The target was 6-phosphogluconolactonase, an enzyme of the pentose phosphate pathway, from a Gammaproteobacteria bacterium. The binding site lay toward its C-terminus and spanned helices, loops and strands. The binder was a helical minibinder of 76 residues.

Target sequence: MLQDSTKKLAFSIVESLNLSINKSNRASLVVSGGSSPIPLFNQLSKEKIDWSKVDILLCDDRVVASNHKHSNEGLVKKELMINFAKDAHYISIKSNPDKIIKLSKPFDVSILGIGLDGHFASLFQNLSNINDALNQDFDEQIIFTDPIGTPKYKRVTMNLSMILNSKRCILLACNKDKLDVVSDGMTNPNLPIHYLLNQDKVNIEIIN

Starting binder: MIAEEIFKAFSKLDSSNFKDIALALFRALQEARRKGKKKLTKEDAKEILNKLKEKFGLNEEEIKEIEKVLARYMPR

The two are predicted to dock like this:
């Protein structure tokens, strides 16, 4: 993703957040970890909006201490909650899942990544009860998992129906390999991303 | 919107780049419908088709399939 296009995307995202701030006095921003969103996080942090009215939350995290190198919370605090965005309110999916369940829905903007295995959030193919977790009509849940993924950790994740309860859903597929996984996921039901792409709740903005 | 149906519409064609076309159409539909538009305007549909024609060098069968998919999302 070119730096200019990253700035345009960041501006578009904060326009969406501002609409909700102006209408409802709050906005919600759901994010993912990983290296793909870091340039976007840095650009978002430099946008001049009233971040004190923005709730930032993860769609998933590893159940580790926030200063652990594999903590998505640590990454968000380091890369997003800086500059103007330091004033945002962070809601921990691992410590305060009930606050996320009670948060006003739909979420304003959700930003997702994709793994080379086709997972998003912590919705891996080998997750227990994965069929319910990937069912767009299942009750919205936050799931605590047994150790899973690479690296293998206990995780906490929104299920698909909760992620889909968003006004905007952005999928970062910022290289050729990731975009190929998205393309394969259009028809391959063994990839979790397939179910994000084959649903009728929210449009998916695919960014490369 | 169902990505699989878009992809399968093109997989019947003898086209070496049908996966890229299907993905591009899916992405264009998601973008056009994002801002609360449940139905495409005629102008949106024409713009999407023209962009795909310029990018991929479409044959007549590919154009017909794109038009069928677009029609699903237009008023009637």
């Amino acid at each position: 993703m070119l730096q200019d296009s990253t700035k345009k995307l960041a501006f578009s995202i904060v326009e969406s957040l501002n609409l909700s701030i102006n209408k409802s006095n709050r906005a919600s921003l759901v994010v993912s970890g990983g290296s793909s969103p870091i340039p976007l996080f840095n650009q978002l942090s430099k946008e001049k909006i009233d971040w004190s009215k923005v709730d930032i939350l993860l769609c998933d995290d590893r159940v580790v201490a926030s200063n652990h190198k594999h903590s998505n919370e640590g990454l968000v605090k380091k890369e997003l909650m800086i500059n103007f965005a330091k004033d945002a309110h962070y809601i921990s999916i691992k410590s305060n899942p009930d606050k996320i369940i009670k948060l006003s829905k739909p979420f304003d903007v959700s930003i997702l990544g994709i793994g080379l295995d086709g997972h998003f959030a912590s919705l891996f193919q080998n997750l227990s009860n994965i069929n319910d977790a990937l069912n767009q009509d299942f009750d919205e849940q936050i799931i605590f998992t047994d150790p899973i993924g690479t690296p293998k950790y206990k995780r906490v994740t929104m299920n698909l129906s909760m992620i889909l309860n968003s006004k905007r859903c952005i999928l970062l597929a910022c290289n050729k390999d990731k975009l190929d996984v998205v393309s394969d996921g259009m028809t391959n039901p063994n990839l979790p991303i397939h179910y994000l792409l084959n649903q009728d709740k929210v449009n998916i903005e695919i960014i490369n | 919107m169902i990505a699989e149906e878009i992809f399968k519409a093109f997989s019947k064609l003898d086209s070496s780049n049908f996966k890229d076309i299907a993905l591009a159409l899916f992405r264009a539909l998601q973008e056009a419908r994002r801002k609360g538009k449940k139905k495409l305007t005629k102008e949106d549909a024409k713009e999407i088709l023209n962009k795909l024609k310029e990018k991929f060098g479409l044959n007549e069968e590919e154009i017909k399939e794109i038009e069928k998919v677009l029609a699903r999302y237009m008023p009637r």

The binder's first helix sat against target M186, T187, L197 and N198, while its second ran from target L179 across to N203–N208. At each step, a script made substitutions in the parent sequence, meaning the best design up to that point. Nothing was measured in the lab: every structure and outcome here was computed.

## Step 1: E4D + F26P

Binder E4, in helix 1, touched target T187 and hydrogen-bonded through its backbone to M186 and N198. Binder F26, in helix 2, rested on target L197 and I206. Toward the target, E4D + F26P was predicted to be strongly unfavorable.

The variant could not be placed reliably on the site. Proline disrupts helices and cannot fill the space of an aromatic ring, making it the likelier cause, though neither substitution was tried alone.

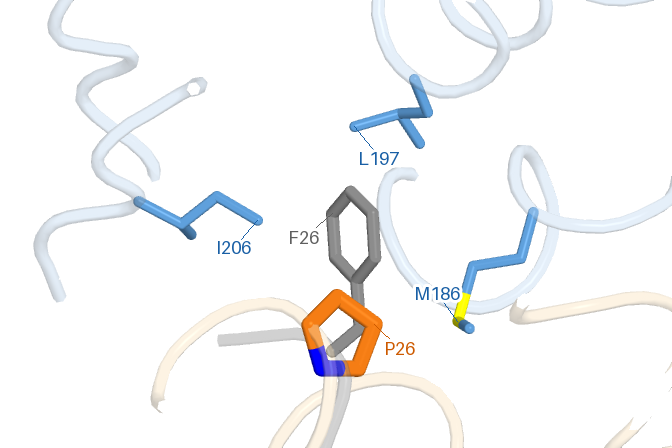
F26P, overlaid on the parent's pose, with the old side chain gray, the new one orange, and target M186, L197 and I206 blue. Throughout, dashed lines are the polar contacts of just the one model drawn; the text follows the consensus of the predictions, so the two can differ.

## Step 2: E65Q

Binder E65, in helix 4, had no consistent contact with the target. The computed read on E65Q was a probable gain in affinity, and it was carried forward.

Q65 also stayed clear of the target. The substitution removed a negative charge, but the contacts did not explain the gain.

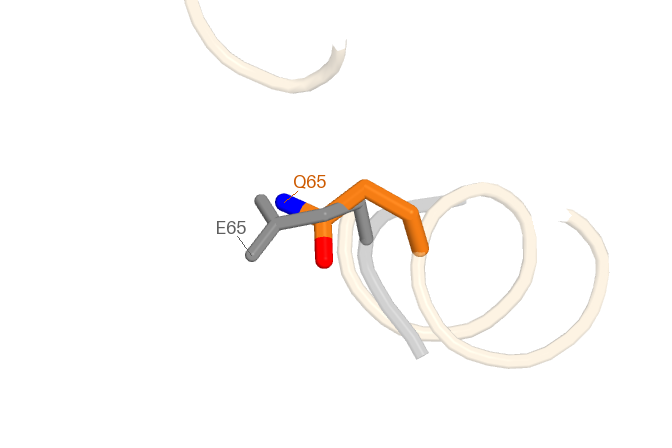
E65Q, with no target residue near enough to show.

## Step 3: I2M

Binder I2, at the start of helix 1, lay against target N198 and Q199. Modeling suggested that, upon I2M, the binder gained affinity for the target. This variant became the parent sequence.

M2 touched the same loop residues, and binder E4 now also pressed against target N198. Unbranched, flexible methionine may have let the end of the helix settle closer to the loop.

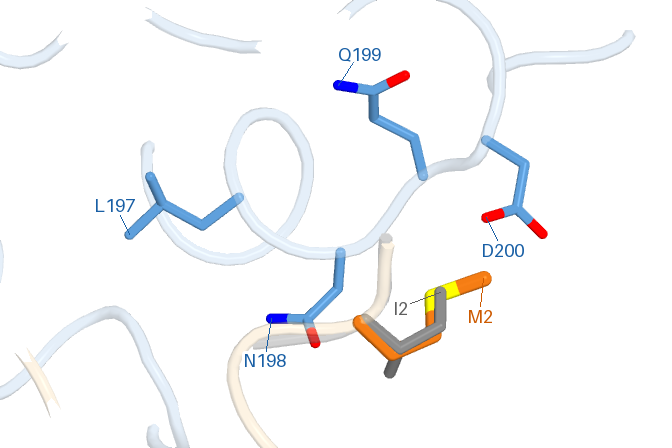
I2M beside target L197, N198, Q199 and D200.

## Step 4: F26W + R34Q

Binder F26 covered target M186, L197 and I206. Binder R34, farther along helix 2, formed a salt bridge with target E205 and lay against the like-charged R168. The expected effect of F26W + R34Q on affinity was highly detrimental.

W26 kept L197 and I206 but traded M186 for I204. Q34 still touched E205 and hydrogen-bonded to the backbone of target K167, without the salt bridge. Backbone hydrogen bonds from binder M1 to target Q199 and from binder E4 to target M186 also disappeared. The larger ring may have displaced helix 1, or the lost charge may have mattered; the pair could not separate these explanations.

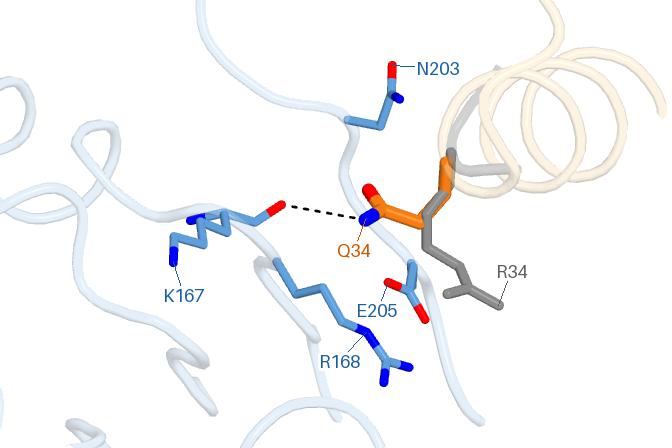
R34Q among target K167, R168, N203 and E205.

## Step 5: R76K

Binder R76, the C-terminal residue, made no lasting contact with the target. Versus the parent sequence, the R76K variant was predicted to be about an equally good binder, and it was not kept.

K76 was likewise free of the target. Exchanging one positive side chain for another away from the interface presumably changed little.

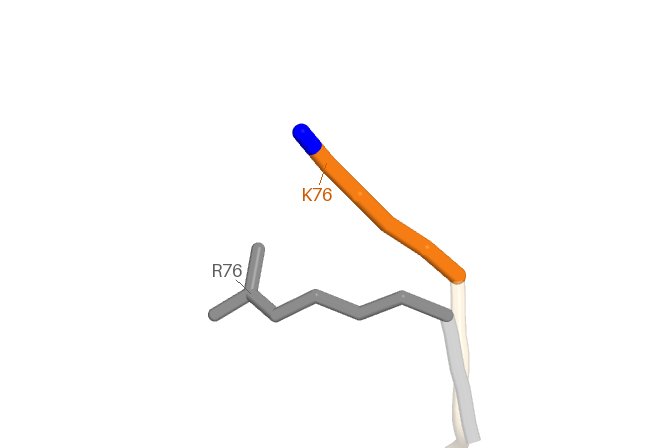
R76K, with no target residue within drawing range.

## Step 6: A3N

Binder A3, in helix 1, nestled against target M186 and L197, with backbone hydrogen bonds to L197 and N198. For binding to the target, A3N was computed to be very unfavorable.

No dependable bound pose emerged. A larger, polar side chain probably could not fit against these hydrophobic residues while the backbone stayed close enough to hydrogen-bond.

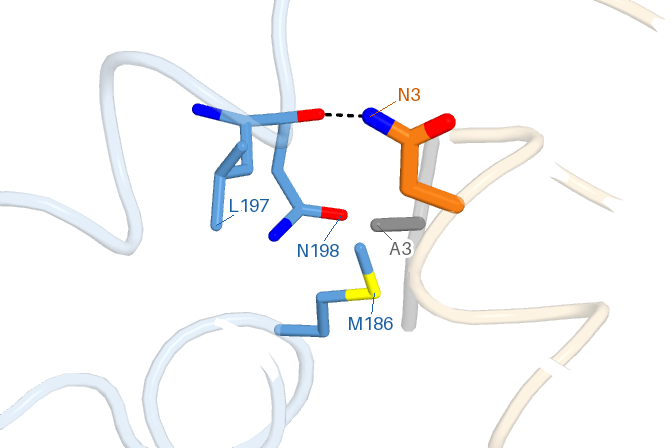
A3N next to target M186, L197 and N198.

## Step 7: K19N + R34L

Binder K19, in helix 2, only grazed target S183, while binder R34 touched target R168 and paired with E205. The modeled read on K19N + R34L was a probable large loss in affinity, so the parent sequence stood.

The binder's placement became uncertain. Leucine cannot form the salt bridge, a plausible cause given that step 4 also lost it. Both steps included a second substitution, however, and this one removed another positive charge.

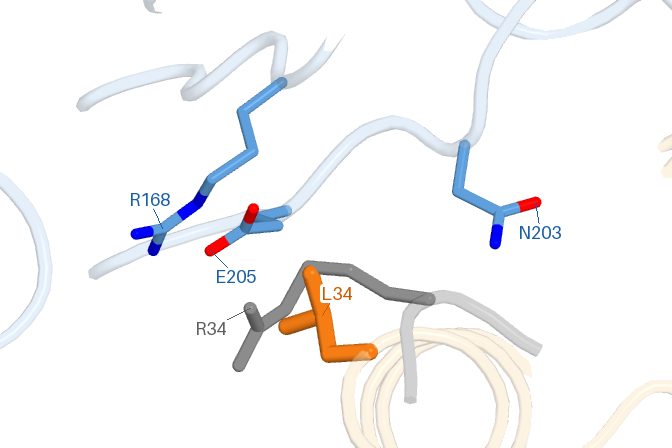
R34L near target R168, N203 and E205.

## Step 8: E31Q

Binder E31, in helix 2, sat close to target E205, which was also negative. Modeling suggested that, upon E31Q, the binder roughly retained its affinity, and the substitution was not adopted.

Q31 merely brushed E205. Removing the like charge brought no evident benefit, perhaps because water and nearby binder R34 already softened the repulsion.

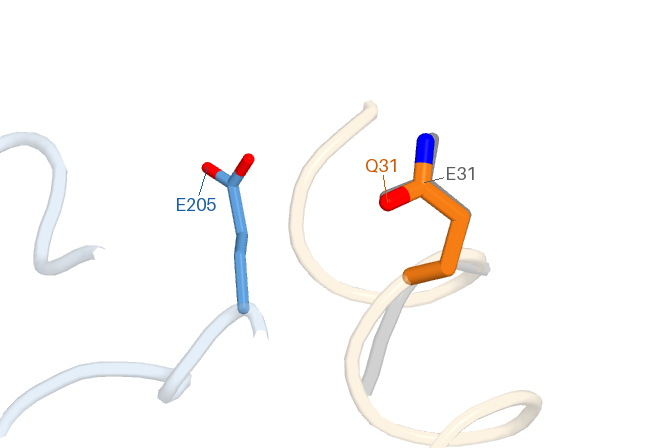
E31Q alongside target E205.

## Step 9: R27F

Binder R27, in helix 2, lay along target I206 and hydrogen-bonded to its backbone and to N208. The predicted effect of R27F on affinity was detrimental.

F27 made hydrophobic contacts with target V182, L197, I204 and I206, but both hydrogen bonds were gone, and binder F26 lost touch with target M186 and I206. The new ring apparently competed with its neighbor for the same patch, and its packing did not seem to repay the lost polar contacts.

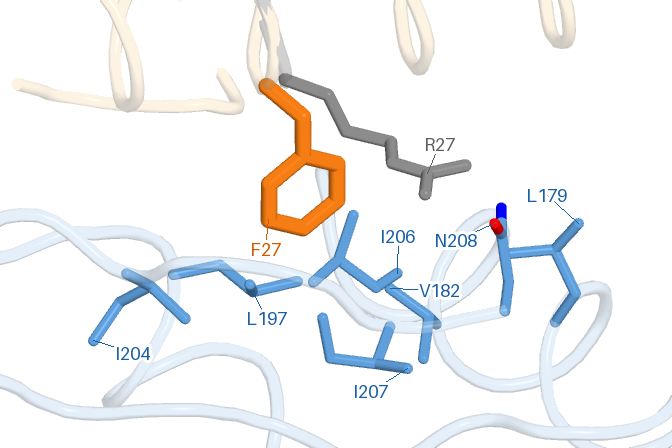
R27F with target V182, L197, I204, I206 and N208.

## Step 10: A3Q

Binder A3 still sat against target M186 and L197, its backbone bonded to L197 and N198. Versus the parent sequence, the A3Q variant was predicted to be a much weaker binder.

As with asparagine, no reliable pose was found. Glutamine's extra flexibility and better helix propensity did not help, suggesting that this spot had little tolerance for a larger polar group.

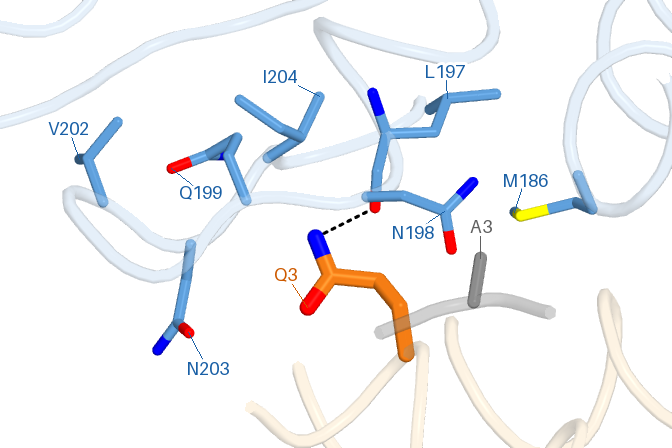
A3Q amid target M186, L197, N198 and neighboring residues.

## Step 11: M1G + F7G

Binder M1 made a backbone hydrogen bond with target Q199, and binder F7, in helix 1, leaned on target M186 and T187. Toward the target, M1G + F7G was predicted to be favorable, and both substitutions entered the parent sequence.

The G1 backbone bonded to target N198 instead, and G7 scarcely reached M186 and T187. Binder E4 gained contact with target H194, binder I6 met target M186, and binder K19 formed a salt bridge with target D184. Meanwhile, binder M2 left the target loop and binder A3 lost its backbone bond to target L197. Shedding bulk may have let the binder reseat itself, though neither glycine could be credited alone.

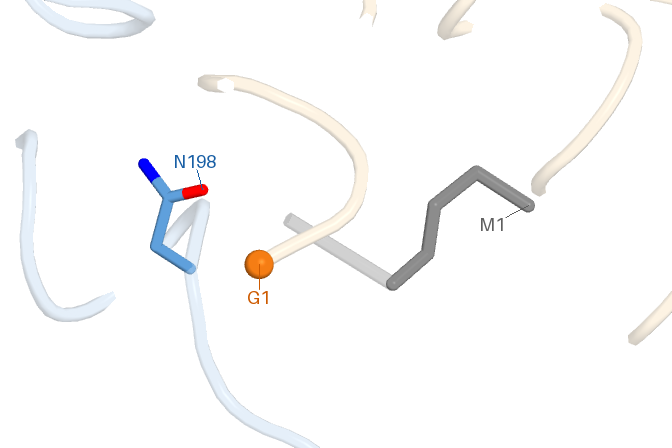
M1G beside target N198, with the earlier binder overlaid on the new pose.

## Step 12: L23I

Binder L23, in helix 2, was in contact with target M186. The computed read on L23I was a probable steep loss in affinity.

I23 touched target L179, V182 and S183 instead. Binder A22 moved onto target M186, and binder E4 lost target H194. Isoleucine branches nearer the backbone than leucine does, so it may have pushed the helix out of position despite being equally large and hydrophobic.

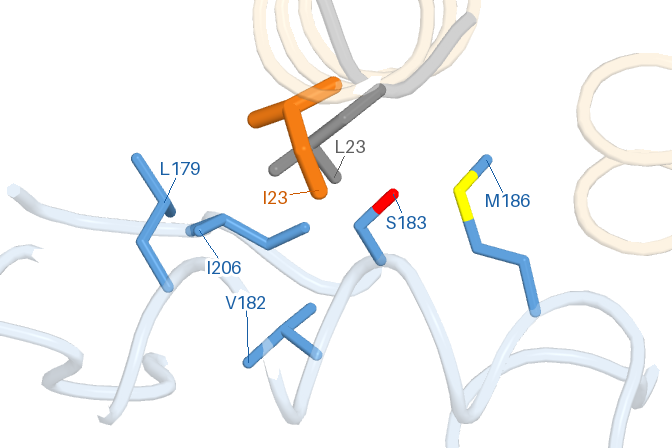
L23I among target L179, V182, S183, M186 and I206.

## Step 13: R27Y + R34F

Binder R27 hydrogen-bonded to target I206 and N208. Binder R34 touched target N203 and formed its salt bridge with E205. Modeling suggested that, upon R27Y + R34F, the binder lost much of its affinity.

Y27 lay against E205 and F34 against N203, with none of the arginines' hydrogen bonds or charge pairing. Aromatic rings probably suited this polar edge of the site poorly, although each one's share of the loss was unclear.

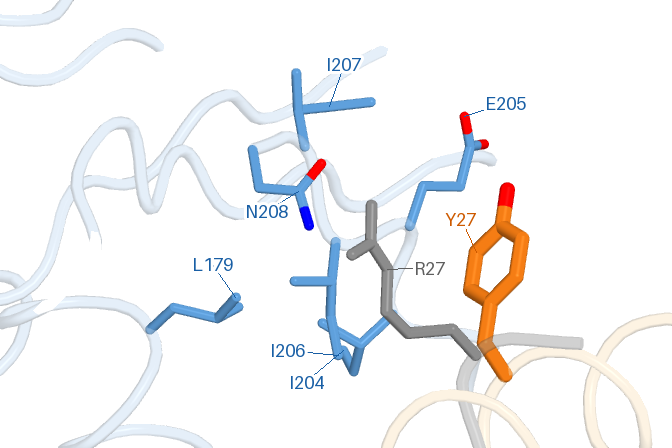
R27Y with target I204, E205, I206 and N208.

## Step 14: R27H

Binder R27 again bridged the backbone of target I206 and N208. The expected effect of R27H on affinity was severely detrimental.

H27 touched target E205 and I206 and kept the bond to the I206 backbone, but not the one to N208. Every replacement at this position lost that bond, suggesting that arginine's reach, and perhaps its charge, mattered. Phenylalanine may have cost less because it gained hydrophobic packing.

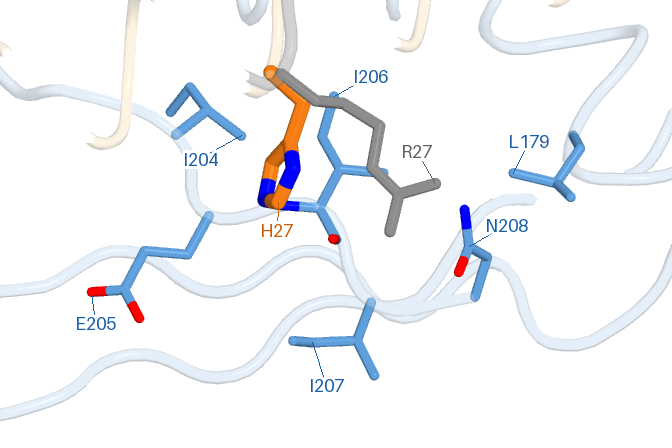
R27H near target E205, I206 and N208.

## Step 15: Q30R + E31I

Binder Q30, in helix 2, touched target N203 and hydrogen-bonded to the backbone of I204, while binder E31 lay near target E205. Versus the parent sequence, the Q30R + E31I variant was predicted to be a far weaker binder.

R30 bonded to N203 rather than I204, and I31 made no persistent contact. Binder F26 lost target L197, and binder R34 no longer lay against target E205. Since E31Q had been tolerated, Q30R was the likelier cause, but isoleucine at position 31 was never tested alone.

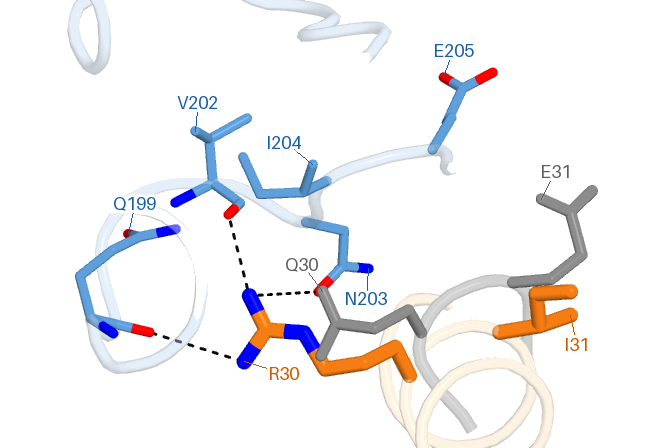
Q30R + E31I facing target N203, I204 and E205.

## The final design and what the target favored

The best design came from step 11 and carried M1G + I2M + F7G + E65Q. It had a confidently modeled interface and was predicted to bind far better than the starting binder.

Final binder: GMAEEIGKAFSKLDSSNFKDIALALFRALQEARRKGKKKLTKEDAKEILNKLKEKFGLNEEEIKQIEKVLARYMPR

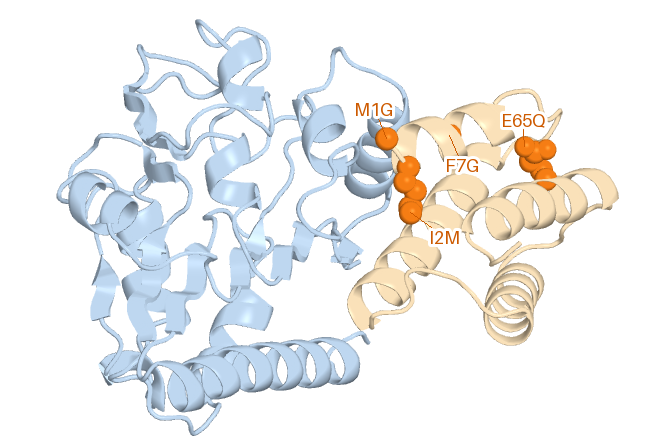
The final complex, with the target pale blue, the binder pale orange, and side chains that differ from the start as orange spheres.

The predictions favored a binder that covered the hydrophobic patch of target M186, L197 and I206 with well-fitted side chains: a small alanine at binder position 3, leucine at 23 and phenylalanine at 26, though the last was changed only in pairs. Helix 1 hydrogen-bonded through its backbone to target M186 and N198, and did better with glycines at 1 and 7 together.

Around that patch, the models favored polar partners. The clearest was binder R27, reaching target I206 and N208. Binder Q30 at the target I204 backbone and binder R34 at target E205 were supported only by paired substitutions. Salt bridges from binder K19 and D20 to target D184 and K176 completed the final interface, but their value was not isolated.

The predictions argued against larger polar residues at binder position 3, isoleucine at 23, rings at 27 and, less directly, proline or tryptophan at 26 and loss of the positive charge at 34. New hydrophobic contacts did not make up for disturbing the existing fit and its hydrogen bonds.